# An antibody Fv against Protodermal factor 1

The starting design is an antibody Fv that sits on a mostly helical patch of Protodermal factor 1, a protein from flowering plants. Residues are numbered sequentially along each chain, and binder residues are marked VH or VL.

Target sequence: MGSVGLVGTLGGAFGVASVPGFGANISLQQALSNTRTDGLGELYREGTASLLNSMVNKRFPFTTKQVRDRFAAALSSNKAAAAQAHLFKLANEGKLKPRA

Starting design: VH: EVQLQESGPSLVKPSQTLSLTCSVTGDSITSSWWSWIRKFPGNKLEYMGYIEASGSVYYHPSLKSRISITRDTSKNQHYLQLSSVTTEDTATYYCANVFGEYWGEGTLVTVSA VL: DIVLTQSPATLSVTPGDSVSLSCRASQSLIGGLHWYQQKSHESPRLLIKYMSLRDSGIPSRFSGSGSGTDFTLSINSVETEDFGMYFCQQDVSDDTTFGGGTKLEIK

A model of the two together, with the target as the first chain:
């Protein structure tokens, strides 16, 4: 289950042609382990975690489609990325209400 | 609990530099992003800029020639400087985390000859 | 610049009334619309984040809705403590902006 989620690329998983700030399209493992503290770095880390969580937890606060859509929208600016990453982090840490 | 408190002079003369301190307790300023917002007479809010956890800054374009946001991580404080002030800079100044979850009490700064 | 236009500018109600406050954006917002309350002599208080998520400790009588360019803050059964200013804010761009506010006042 978890090993399947770590094989693909960030761009492929989220359906985007390229990912700002990382040069070539990086792997999901690289996204999860990145140490950047800017908005894009946090978004890639927390967004990848949320994508994986949404695939294995039916009650995760966001569906897989919602995670992808919100991730793509947040690439519009560094602050938008930081804000969305913050929301994903709350979800990943179990601090948002699960879905019914 | 995260708490923020603004401090600095309440009266500044035109052409001087307005300088404010935001003191943060309950969290490290290197763990979050921190912003400055001001409210003008008449209830208009203006977002001034922010400092990232890394120390990188963003300034609203309308202020970019006059604003500086800095920090001292050993004191857990961040600072606002606004140069060449005019009476139009009279406002209540707030510091907050970038997500708006925590705000200081605000400090009124009057710019008057 | 993304302009946020709030209406009405002032809303006079009796405690117990249910009300809706409008915020319209000059362009489509995807997920980055938030609502704040500010009472006299207080700092702004985050109510609703990301269009519809209540912040911690916010009473359930507050709710947010909307998408695209049209957003609404609803207050079911206004309480005396709810009177004050309400602002919407967008953060979908680095140039974060606030609406002009709606004053909720006692009739």
């Amino acid at each position: 289950m978890g090993s399947v989620g770590l094989v693909g690329t960030l761009g492929g998983a989220f359906g985007v042609a390229s990912v700002p700030g990382f040069g070539a399209n990086i792997s999901l493992q690289q996204a999860l382990s990145n140490t950047r503290t800017d908005g894009l770095g946090e978004l890639y880390r927390e967004g990848t975690a949320s994508l994986l969580n949404s695939m294995v937890n039916k009650r995760f606060p966001f569906t897989t489609k919602q995670v992808r859509d919100r991730f793509a929208a947040a690439l519009s600016s560094n602050k938008a990325a930081a804000a969305q990453a913050h929301l994903f982090k709350l979800a990943n840490e179990g601090k948002l209400k699960p879905r019914a | 609990e995260v708490q923020l408190q603004e401090s600095g002079p309440s009266l500044v003369k035109p052409s001087q530099t307005l300088s404010l301190t935001c003191s943060v307790t309950g969290d490290s300023i290197t763990s979050s992003w921190w912003s400055w917002i001001r409210k003008f007479p008449g209830n208009k809010l203006e977002y001034m800029g922010y400092i990232e956890a890394s120390g990188s800054v963003y300034y609203h374009p309308s202020l970019k020639s006059r604003i500086s946001i800095t920090r001292d991580t050993s004191k857990n404080q961040h600072y606002l400087q606004l140069s060449s002030v005019t009476t139009e800079d009279t406002a209540t100044y707030y510091c907050a985390n970038v997500f708006g979850e925590y705000w200081g009490e605000g400090t009124l700064v009057t710019v008057s000859a | 610049d993304i302009v946020l236009t709030q209406s009405p500018a002032t809303l006079s109600v009796t405690p117990g009334d249910s009300v809706s406050l409008s915020c319209r954006a000059s362009q489509s917002l995807i997920g980055g619309l938030h609502w704040y309350q500010q009472k006299s002599h207080e700092s702004p208080r985050l109510l609703i984040k990301y269009m519809s998520l209540r912040d911690s400790g916010i009473p359930s009588r507050f709710s947010g809705s909307g998408s695209g360019t049209d957003f609404t803050l609803s207050i079911n059964s206004v309480e005396t403590e709810d009177f004050g200013m309400y602002f919407c804010q967008q953060d979908v761009s680095d140039d974060t902006t606030f609406g002009g506010g709606t004053k909720l006042e006692i009739k």

Target Lys79 lies between the two chains. VH Tyr47, Tyr50 and Val98 pack against it, VL Thr96 hydrogen-bonds to it, and VL Asp94 bonds to its backbone. VH Trp33 covers target Asp38, Gly39 and Ala82, while VH Phe99 rests on Ala82, Ala83 and His86. On the light-chain side, VL Ile30 meets target Ala73, and VL Tyr50 and Leu53 meet Leu87.

All structures and binding effects described here come from computation, not experiment. Each round alters the current lead, the best design so far.

## CDR-L3 and target residues 77 to 80

Round 1. Once VL Ser93Gly is made, the binder is predicted to grip the target more loosely than the starting design does. The serine only grazes target Ser77, yet the variant has no reliable pose. Glycine may make the loop too flexible to position its neighbours.

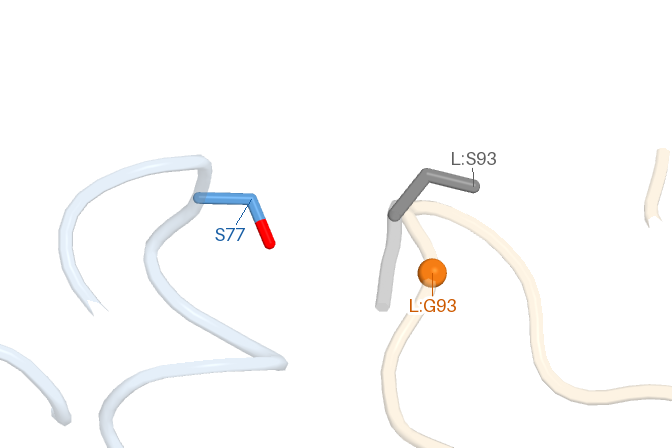
VL Ser93Gly near target Ser77, with the old side chain gray, the new one orange and target residues blue. Here and below, any dashes link polar atoms that lie close in one sampled model; the text goes by what most predictions agree on, which may be fewer bonds.

Round 2. The VL Asp94Ser variant engages the target far less strongly than the current lead in the prediction. Aspartate accepts a hydrogen bond from the backbone of target Lys79. Serine is shorter and uncharged, and probably cannot replace it; the variant finds no settled placement.

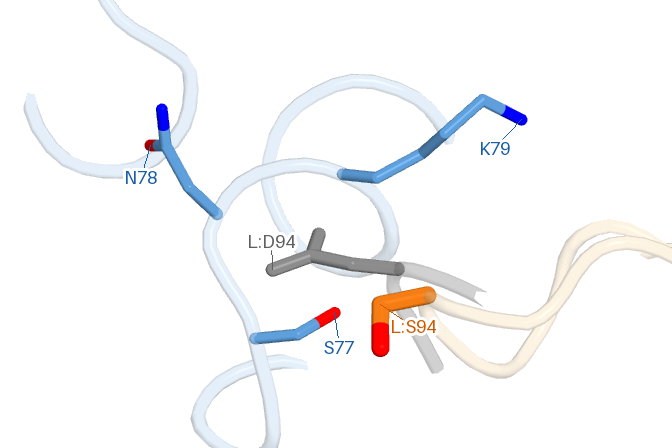
VL Asp94Ser with target Ser77, Asn78 and Lys79.

Round 3. Following VL Thr96Tyr, the target is expected to be bound far worse. A small side chain that hydrogen-bonds to target Lys79 gives way to a large ring, and the pose becomes uncertain. Crowding around the lysine is a plausible cause.

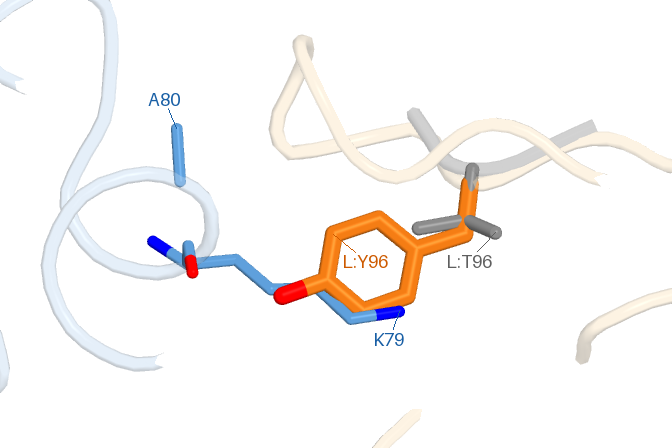
VL Thr96Tyr, overlaid on the earlier pose, with target Lys79 and Ala80.

## The heavy-chain aromatics and the helix from Lys79 to His86

Round 4. The VH Trp33Ala + VH Glu101Ile variant is predicted to lose much of its affinity. Alanine removes the broad ring covering target Asp38, Gly39 and Ala82, and isoleucine replaces a carboxylate at the edge of His86. No dependable pose emerges, and either change could be responsible.

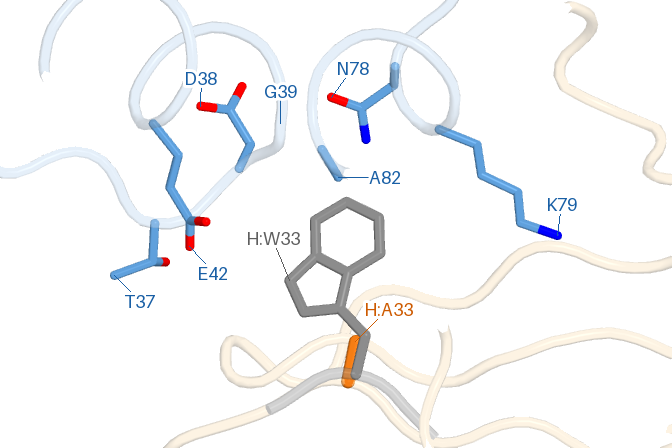
VH Trp33Ala, overlaid on the earlier pose, with nearby target residues including Asp38, Gly39 and Ala82.

Round 5. With VH Glu101Asn alone, the modelled grip is far looser. The glutamate only brushes target His86, so its contacts do not explain why the pose becomes unreliable. Its charge or reach may matter, which also cautions against blaming round 4 wholly on the tryptophan.

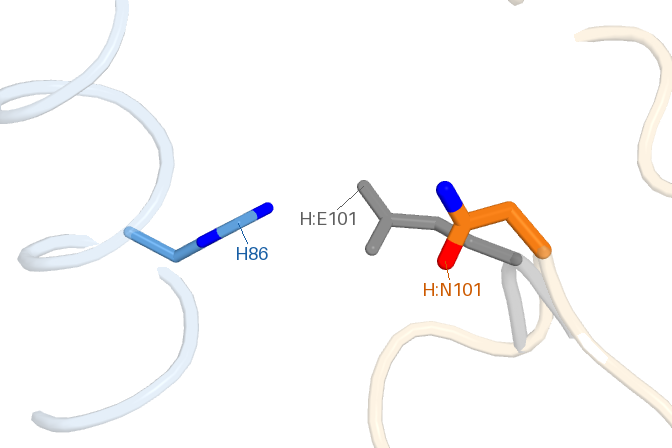
VH Glu101Asn, overlaid on the earlier pose, with target His86.

Round 6. The VH Phe99Tyr + VL Thr96Gln variant is computed to engage the target far less strongly. One substitution adds a hydroxyl to the ring on target Ala82, Ala83 and His86, and the other lengthens a hydrogen-bond partner of Lys79. The complex is poorly defined, and this round cannot separate the two effects.

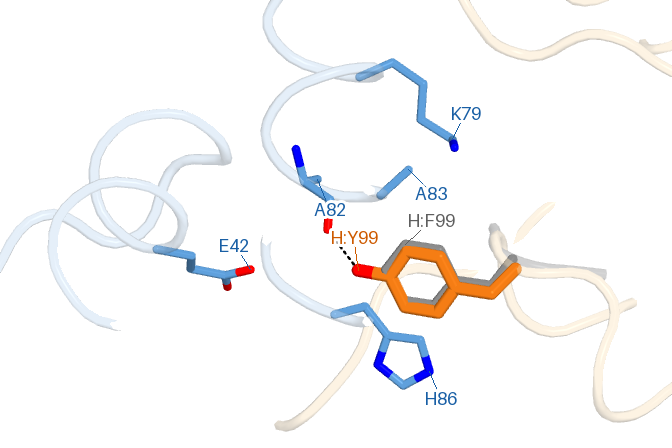
VH Phe99Tyr with target Glu42, Lys79, Ala82, Ala83 and His86.

Round 7. Following VL Asp91Leu, predicted binding is far worse. The aspartate lightly touches target Lys79, Ala80 and Ala83, whereas the leucine variant has no trustworthy pose. A hydrocarbon probably suits the neighbourhood of a charged lysine poorly.

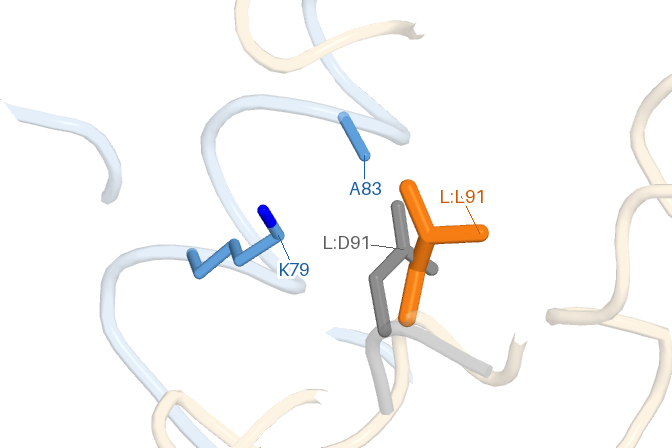
VL Asp91Leu with target Lys79 and Ala83.

## CDR-H2 and the rim of the site

Round 8. The VH Ser54Gly variant is predicted to gain affinity, and it becomes the current lead. Serine skims target Thr37, and glycine makes no lasting contact. However, VH Tyr50 gains a hydrogen bond to target Asn78, suggesting that glycine lets the loop settle more favorably.

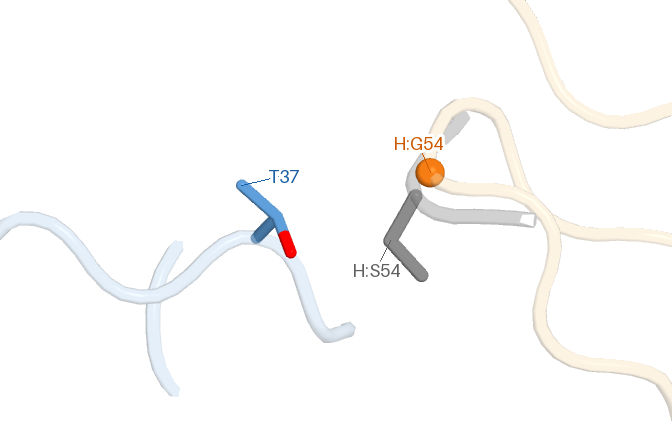
VH Ser54Gly near target Thr37.

Round 9. Once VH Glu52Gln + VL Leu53Ile is made, the binder is expected to grip about as tightly as the current lead, which is retained. Glutamine preserves the hydrogen bond to target Asn78, and isoleucine keeps Leu87 while reaching Phe62. VH Glu101 now packs against target His86 and the VL Val92 backbone bonds to Ser77, but VH Tyr50 loses its bond to Asn78. These changes may offset one another.

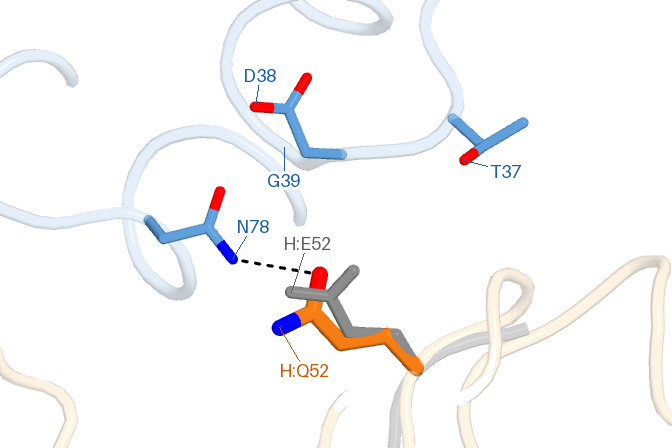
VH Glu52Gln with target Thr37, Asp38, Gly39 and Asn78.

## CDR-L1 and the tip of CDR-H3

Round 10. The VL Gly31Asp variant engages the target far more strongly in the prediction and is carried forward. Glycine has no steady partner, whereas aspartate forms a salt bridge with target Arg70. The VH Glu101 and VL Val92 contacts seen in round 9 also appear. They brought no net gain there, so the new charge pair is the likelier cause.

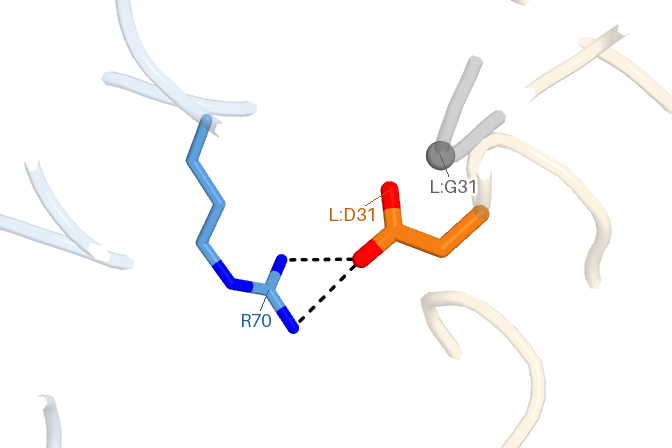
VL Gly31Asp with target Arg70.

Round 11. Following VH Phe99Gln, the target is predicted to be bound far worse. Glutamine still lies against target His86 but gives up Ala82 and Ala83. A flexible polar chain seems a poor replacement for a ring over these small nonpolar residues.

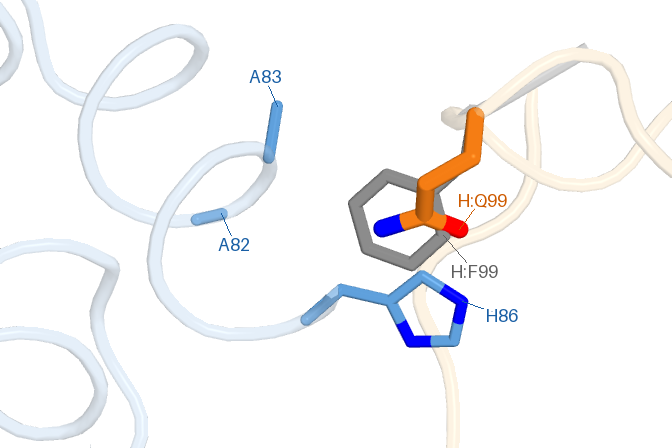
VH Phe99Gln with target Ala82, Ala83 and His86.

Round 12. The VH Phe99Tyr + VL Gly32Leu variant is expected to gain affinity and takes over as the current lead. Tyrosine retains target Ala83 and His86, though not Ala82, and leucine lightly touches Ala73, Ser76 and Ala80, where glycine had no steady contact. VL Tyr50 stops packing on target Ala83, and VL Thr96 loses its bond to Lys79.

The contacts do not clearly explain the gain, and neither substitution can be credited alone. Tyrosine is evidently tolerated in this setting, which casts suspicion on VL Thr96Gln in round 6.

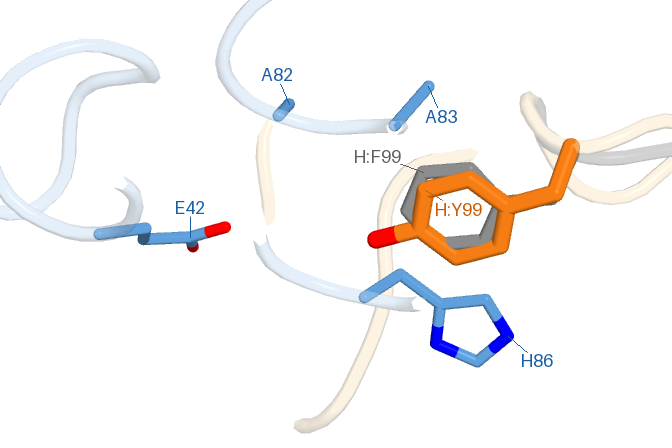
VH Phe99Tyr with target Glu42, Ala82, Ala83 and His86.

Round 13. Once VH Tyr99Asn is made, the modelled grip is far looser. Asparagine packs against target His86 and hydrogen-bonds to it, but leaves Ala83. VL Tyr50 regains that alanine, while VH Glu101 loses its packing on the histidine. As with glutamine, a polar amide apparently cannot replace the aromatic surface.

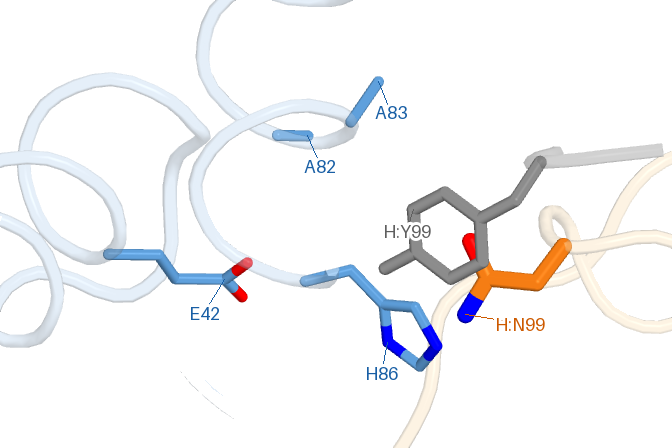
VH Tyr99Asn with target Glu42, Ala82, Ala83 and His86.

## The side chains around Lys79

Round 14. The VL Asp91Asn variant is computed to engage the target less strongly. In the current lead, this aspartate forms a salt bridge with target Lys79; asparagine makes only glancing contacts there and nearby. VL Thr96 recovers its bond to the lysine and VH Glu52 packs on target Asp38, without making up the loss. Since asparagine nearly preserves the shape, the negative charge is probably what counts.

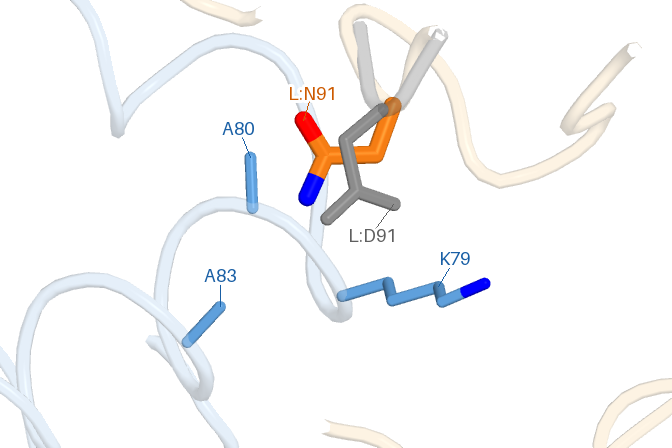
VL Asp91Asn with target Lys79, Ala80 and Ala83.

Round 15. Following VH Tyr50Lys, predicted binding is far worse. Tyrosine hydrogen-bonds to target Asn78 and packs along Lys79. Lysine removes the ring and would put like charges close together, either of which could explain the lack of a reliable pose.

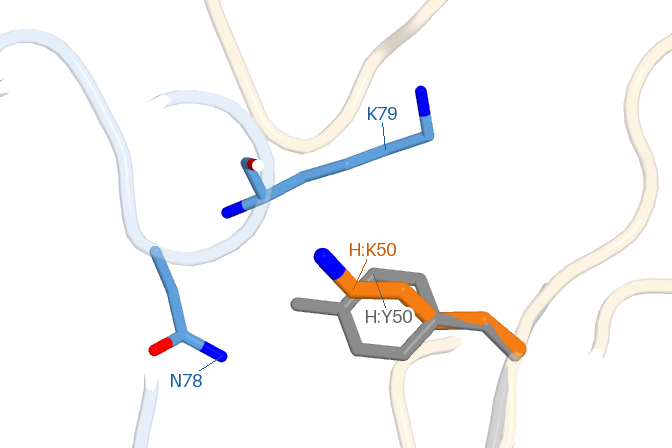
VH Tyr50Lys, overlaid on the earlier pose, with target Asn78 and Lys79.

## The complete interface

The best design is that of round 12, carrying VH Ser54Gly + VH Phe99Tyr + VL Gly31Asp + VL Gly32Leu. Its interface is modelled with confidence, and its predicted binding is far better than that of the starting design.

Final design: VH: EVQLQESGPSLVKPSQTLSLTCSVTGDSITSSWWSWIRKFPGNKLEYMGYIEAGGSVYYHPSLKSRISITRDTSKNQHYLQLSSVTTEDTATYYCANVYGEYWGEGTLVTVSA VL: DIVLTQSPATLSVTPGDSVSLSCRASQSLIDLLHWYQQKSHESPRLLIKYMSLRDSGIPSRFSGSGSGTDFTLSINSVETEDFGMYFCQQDVSDDTTFGGGTKLEIK

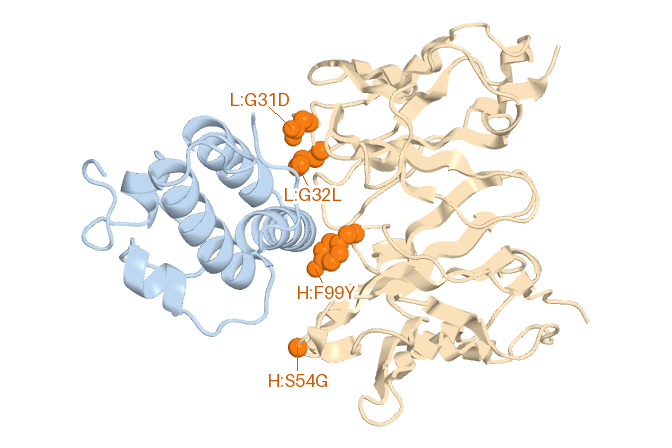
The final complex, with the target pale blue, the binder pale orange and side chains that differ from the start as orange spheres.

The predictions favor a binder that surrounds target Lys79 with aspartates at VL 91 and 94 and tyrosine packing from VH 50, and that offers target Arg70 an aspartate at VL 31. Target Ala83 and His86 are best met by an aromatic ring at VH 99, with glutamate alongside at VH 101. Glycine is favored at VH 54. VH Trp33 and VL Leu32 belong to the best design, although neither was tested alone.

The predictions argue against neutralizing the carboxylates at VL 91, VL 94 or VH 101, placing positive charge at VH 50, enlarging VL Thr96 or putting glycine at VL 93. They also disfavor trading the ring at VH 99 for a polar amide, even one that adds a hydrogen bond.